User: How does this antibody Fv sit on its target, a Rhizobium two-component response regulator?

Target: MQRPFSFAGRFYLIVEDEYLAASSMVMALEDAGAEVAGPVSNVAGALKLVSERASKFEAAILDINLRGTMAHPAAERLAEEGIPFVVVTGYDCGSVPEPFSMMPCLNKPCDEQELLTVLAGLPVRRRPGLHRSI

Starting design: VH: QVQLQQWGAGLLKPSETLSLTCAVYGGSLSGDLWSWIRQPPGKGLEWIGEIYHSGRTNYNPSLKSRVTMSVDTSKNQFSLKVSSVTAADTAVYFCARGGDHVGGMDVWGKGTTVTVSS VL: QSVLTQPPSASGTPGQRVSISCSGSSSIIRRILVWWYQQLPGTAPKLLIFFDDDRPSGVPDRFSGSKSGTSASLAISGLRSEDEADYYCAAEDFDRRMWVFGTGTKVTVL

Predicted starting complex, target first:
Amino acid sequence: MQRPFSFAGRFYLIVEDEYLAASSMVMALEDAGAEVAGPVSNVAGALKLVSERASKFEAAILDINLRGTMAHPAAERLAEEGIPFVVVTGYDCGSVPEPFSMMPCLNKPCDEQELLTVLAGLPVRRRPGLHRSI
Amino acid sequence: QVQLQQWGAGLLKPSETLSLTCAVYGGSLSGDLWSWIRQPPGKGLEWIGEIYHSGRTNYNPSLKSRVTMSVDTSKNQFSLKVSSVTAADTAVYFCARGGDHVGGMDVWGKGTTVTVSS
Amino acid sequence: QSVLTQPPSASGTPGQRVSISCSGSSSIIRRILVWWYQQLPGTAPKLLIFFDDDRPSGVPDRFSGSKSGTSASLAISGLRSEDEADYYCAAEDFDRRMWVFGTGTKVTVL
């Protein structure tokens, strides 16, 4: 028998510079029993948290536009670490460039149930092979 | 090796507009955020706002109605204006780089003392 | 309007270790990254620690940052007279879309 998905004890990274969206995501995840790193509003901060905690993260939520800067380096690092992620954007999900176009996408604003449903549907986290960190 | 030089009028009367400019040397405005921070005499640091080279801004909500920041990319400068000043605006004003690689303010100007007389 | 609270002062003799705490409301410090600034008398602040525990080039390793629970800390080991300064933590307040500095700690070397 397969059990219903549970957020309890799972770790999530939030990379988002929009305050209402970030606060809503944190609340939704913590209310579901998950642990959260962030929110972080910039690529360098996201990379710091990934480098420290890559093996712990179940998934990430990634805004592709952070203070006017595209989040390509964060997306590339998440992919290198085998961390699945959901793209969130205030723009049309259909116009999302690579590598973001290969990931699930949500248009902002999205409600808390929509976010949790997409996160629950992500692939089981795969572990990187023989790789160096840092 | 980024260095910041700042200048502006240091003595104002109430209701005047504070105007400060910060020039960036040894680097470009692009890629980083650029901030203004103030420190009233004997008090702590208060962040005023930030601007990206595109002109996009975020301002401290308590000051937002009176604050305008701008960039001049041709001169590699960014500026602060604070309208309708009062004695509460007396402070040392600093410009700073929000370096992308550290995610926070890593290079600071030397400060400009602004006094609002009565 | 700061949400980051620091002790107003700390002191030590040369060679001692001094720690400065930085605490926020609820669990916010646990989730977000923290910066530390040193301000020598009459000068601009200088970045001392970023991303909780990273040091910029040129900052001695006797300065270290850490977190525990809802509190961040700056430690100064091997205290020297030139460390007499004001110290501020900083972080982003996502609810207000602004940077917030801590209340500041004056370190005195006895």

Reply: All structures and outcomes here are computed predictions, untested by experiment. Numbering is sequential along each chain.

Light-chain Arg31 forms a salt bridge with target Glu30, rests against Val36 and shares a backbone hydrogen bond with Gly38. Light-chain Leu33 and Phe51 cover the target helix around Gly45, while light-chain Asp53 and Asp54 pair with its Lys48. Light-chain Phe94 lies against target Tyr19 and Pro39, and light-chain Asp95 hydrogen-bonds to target Ser23. Heavy-chain Leu33 leans on target Arg67.

User: What do light-chain F51Y and D53R do?

Reply: They are predicted to be strongly deleterious. Phe51 covers target Ala44, Gly45 and Lys48, and Asp53 pairs with that lysine. Arginine may repel it, but the variant cannot be placed reliably enough to tell.

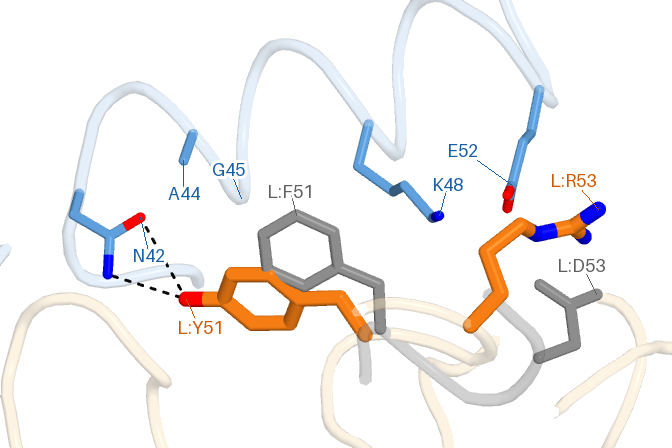
Light-chain F51Y and D53R near target Ala44 and Lys48, with old side chains gray, new ones orange and target residues blue. Dashes in these pictures mark polar contacts in a single prediction; the description keeps to bonds found in a majority of the models.

User: And light-chain I32S, F94Y and D95P?

Reply: This variant is predicted to be highly deleterious, with no dependable binding position. Ile32 only grazes the target, whereas Phe94 and Asp95 engage it. Proline cannot keep aspartate's hydrogen bond to target Ser23, one possible cause.

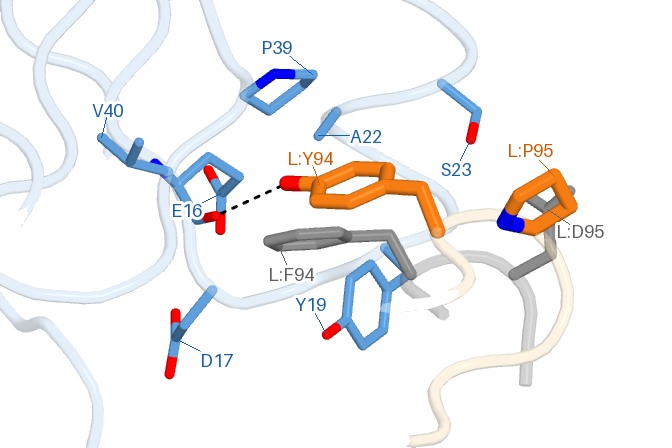
Light-chain F94Y and D95P near target Tyr19, Ser23 and Pro39.

User: What about heavy-chain E50W and H101V with light-chain D95V?

Reply: The prediction is strongly deleterious, and the new contacts are uncertain. Neither original heavy-chain residue touches the target much, so suspicion falls on losing Asp95's hydrogen bond, though bulky tryptophan could also interfere.

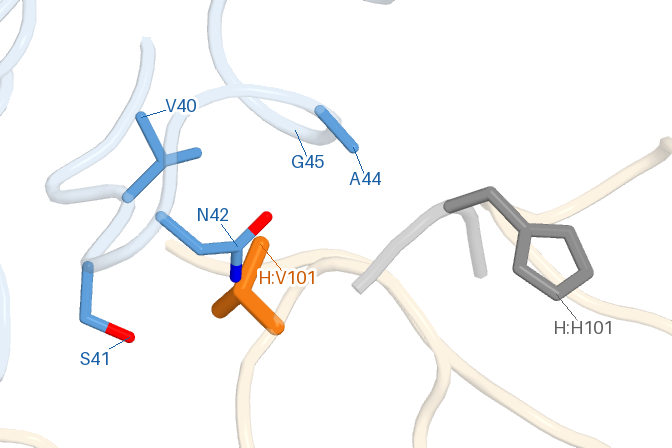
Heavy-chain H101V overlaid on the earlier pose, near target Asn42 and Ala44.

User: Heavy-chain E50D with light-chain I32Q and D95Y?

Reply: These too are predicted to be very deleterious. No convincing complex emerges, but tyrosine may be too large for aspartate's place beside target Ser23.

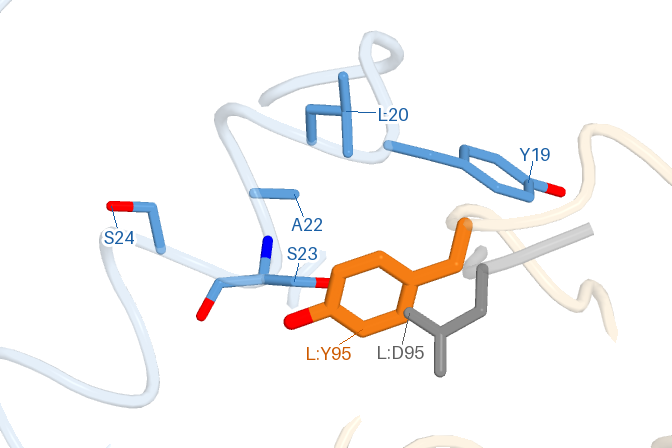
Light-chain D95Y overlaid on the earlier pose, near target Tyr19 and Ser23.

User: How do light-chain R31G, F94Y and R96Q fare?

Reply: They are predicted to be severely deleterious, leaving the placement unresolved. Arg96 has no stable target contact to lose, but glycine cannot replace Arg31's salt bridge to target Glu30, and Tyr94 adds a hydroxyl to a contacting ring.

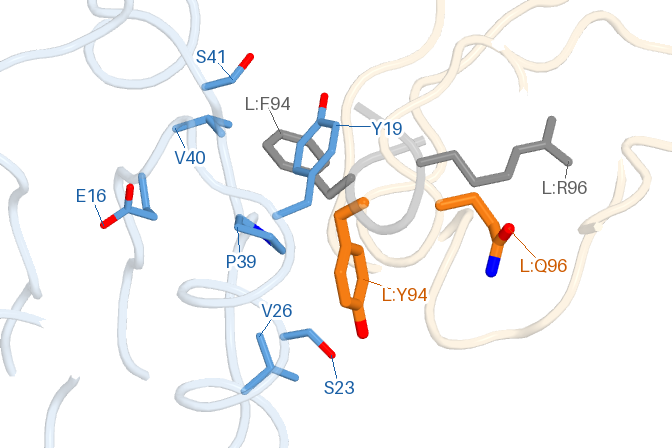
Light-chain F94Y and R96Q near target Tyr19 and Pro39.

User: And light-chain D95F with R96K?

Reply: Again the prediction is strongly deleterious, without a trustworthy pose. Lysine preserves the charge at a position lacking steady contact, so phenylalanine's inability to hydrogen-bond with target Ser23 seems the likelier cause.

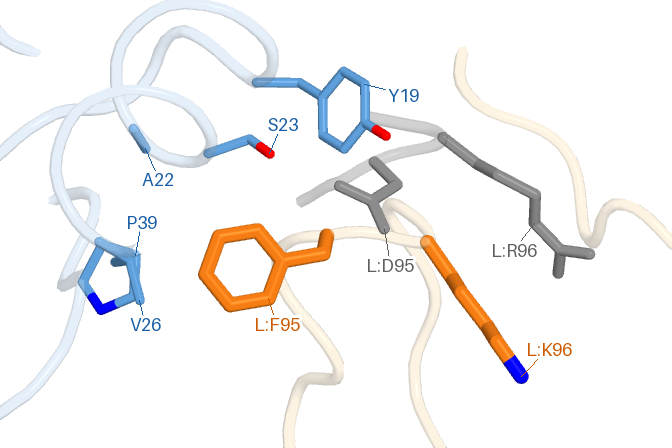
Light-chain D95F and R96K near target Ser23 and Val26.

User: What happens with heavy-chain L33W, Y52D and D100L?

Reply: This variant is predicted to be strongly beneficial and becomes the best design so far. Trp33 keeps leucine's contact with target Arg67 and adds a hydrogen bond to its backbone. Asp52 loses tyrosine's faint contacts, while Leu100 only brushes target Ala44 and Thr69. Tryptophan's broad ring and NH donor plausibly suit the Arg67 site, although the three swaps are not separated.

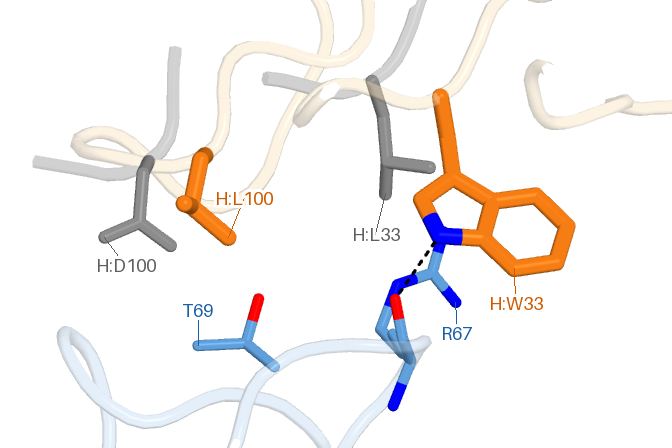
Heavy-chain D100L and L33W near target Arg67 and Thr69.

User: Building on that, light-chain I32L and L33I?

Reply: They are predicted to be highly deleterious, with no reliable new contacts to inspect. Ile32 skims target Gly38 and Pro39, and Leu33 fits against target Gly45 and Leu49. Both swaps preserve hydrophobicity, suggesting that shape matters.

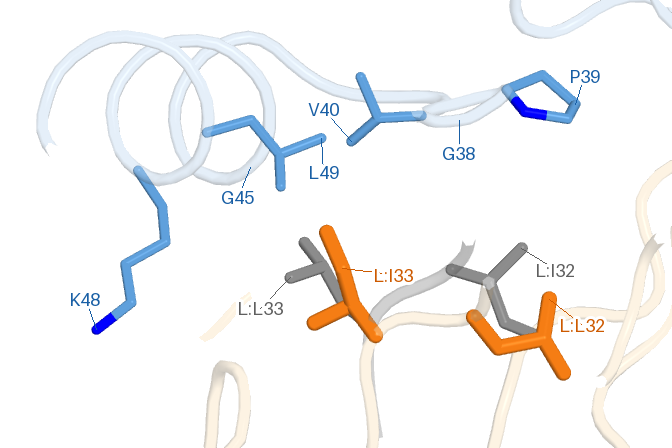
Light-chain L33I and I32L overlaid on the earlier pose, near target Pro39, Gly45 and Leu49.

User: Light-chain L33Y and F94G?

Reply: The pair is predicted to be very deleterious, and its position on the target is unclear. Tyrosine may crowd Leu33's site, while glycine removes the ring now lying against target Ala22, Pro39 and Ser41.

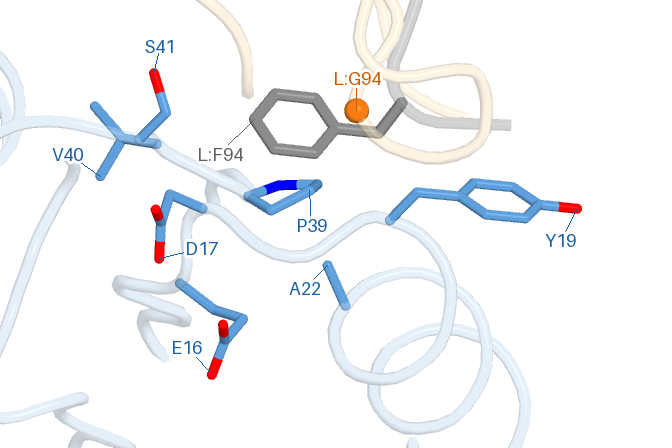
Light-chain F94G overlaid on the earlier pose, near target Ala22, Pro39 and Ser41.

User: What about heavy-chain G99N with light-chain D54E?

Reply: These are predicted to be beneficial, and both carry forward. Glu54 keeps the salt bridge to target Lys48 and also lies against it, perhaps thanks to its extra length. Position 99 still has no steady contact, but heavy-chain Asn58 and Leu100 gain contacts with target Tyr19 and Arg67, respectively. Either swap could contribute.

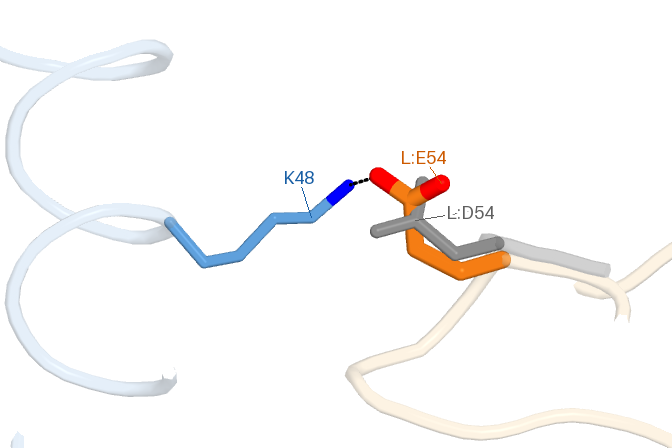
Light-chain D54E beside target Lys48.

User: And light-chain R30A, F51T and E54W?

Reply: A strongly deleterious effect is predicted. Position 30 stays marginal, but Thr51 keeps only target Ala44, losing Gly45 and Lys48, and Trp54 abandons that lysine too. Salt bridges to target Glu30 and Arg67 also disappear, and new heavy-chain contacts apparently cannot compensate.

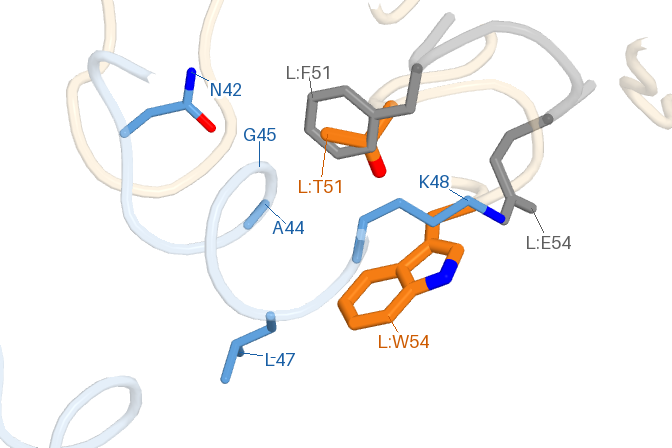
Light-chain F51T and E54W near target Ala44, Gly45 and Lys48.

User: How about light-chain F51L and R97P?

Reply: They are predicted to be severely deleterious. Leu51 retains target Ala44 and Lys48 but loses Gly45, while Pro97 retains target Tyr19 but loses Leu20. Smaller side chains may cover these helices poorly, and proline may also distort its loop.

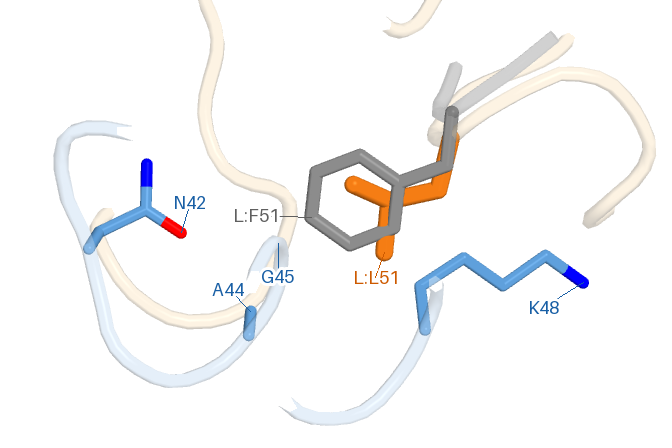
Light-chain F51L near target Ala44, Gly45 and Lys48.

User: Heavy-chain H101D with light-chain R97Q?

Reply: This pair is predicted to be beneficial and joins the best design so far. The contacts do not explain why: position 101 still grazes target Ala44, and Gln97 meets target Tyr19 and Leu20 as arginine does.

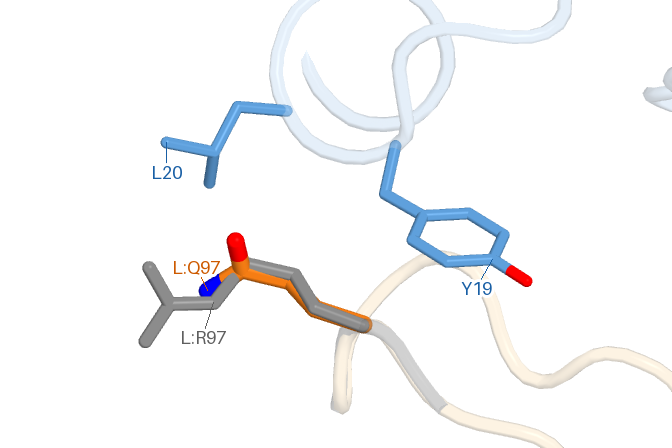
Light-chain R97Q near target Tyr19 and Leu20.

User: What do heavy-chain E50Y and L100D do?

Reply: They are predicted to be about neutral and are not kept. The salt bridge to target Arg67 moves from Glu50 to Asp100, while Tyr50 lies against that arginine and hydrogen-bonds to it. Other contacts appear, but heavy-chain Trp33 loses its hydrogen bond, so gains and losses may cancel.

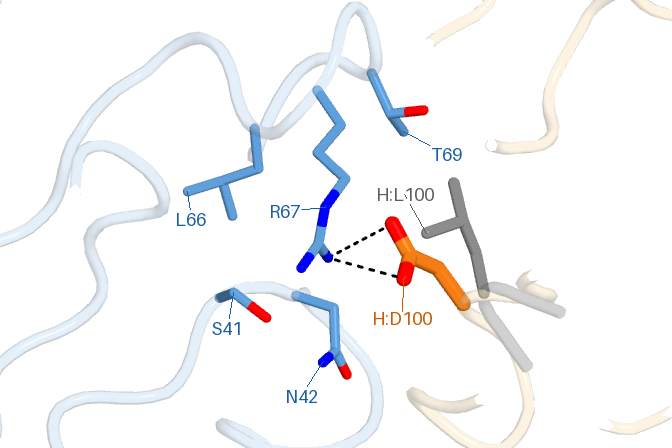
Heavy-chain L100D near target Asn42 and Arg67.

User: And heavy-chain R56S with light-chain D95I?

Reply: The variant is predicted to be highly deleterious. Ser56 gives up only glancing contacts, whereas Ile95 loses the hydrogen bond to target Ser23. Heavy-chain Asn58 and light-chain Glu92 also release target Tyr19, suggesting wider disruption of this patch.

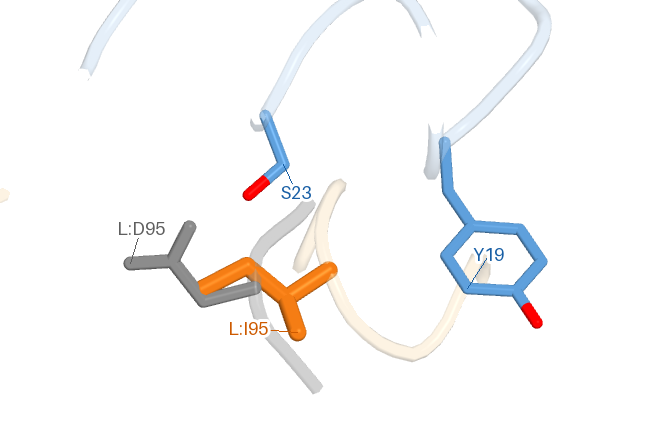
Light-chain D95I near target Tyr19 and Ser23.

User: Which design is best overall?

Reply: It carries heavy-chain L33W, Y52D, G99N, D100L and H101D with light-chain D54E and R97Q, together predicted to be strongly beneficial relative to the start.

Final design: VH: QVQLQQWGAGLLKPSETLSLTCAVYGGSLSGDWWSWIRQPPGKGLEWIGEIDHSGRTNYNPSLKSRVTMSVDTSKNQFSLKVSSVTAADTAVYFCARGNLDVGGMDVWGKGTTVTVSS VL: QSVLTQPPSASGTPGQRVSISCSGSSSIIRRILVWWYQQLPGTAPKLLIFFDDERPSGVPDRFSGSKSGTSASLAISGLRSEDEADYYCAAEDFDRQMWVFGTGTKVTVL

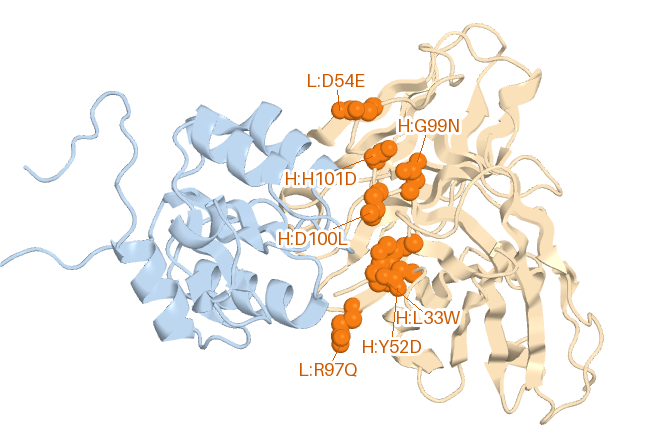
The final complex, with the target pale blue, the binder pale orange and side chains that differ from the start as orange spheres.

User: What does this target want from a binder?

Reply: The predictions favor surrounding target Arg67 with an aromatic ring and an acid, here heavy-chain Trp33 and Glu50. On the light chain, they favor Leu33 and aromatic Phe51 against the helix around target Gly45, acids at 53 and 54 for target Lys48, and Arg31 for target Glu30. Light-chain Glu92, Phe94 and Gln97 gather around target Tyr19, while light-chain Asp95 supplies a short polar partner for target Ser23.

They disfavor hydrophobic or aromatic replacements for light-chain Asp95, smaller residues at light-chain 31, 51 or 94, reshaping light-chain 32 and 33, and removing the acids facing target Lys48. Since every variant combines swaps, each single-position preference remains an inference.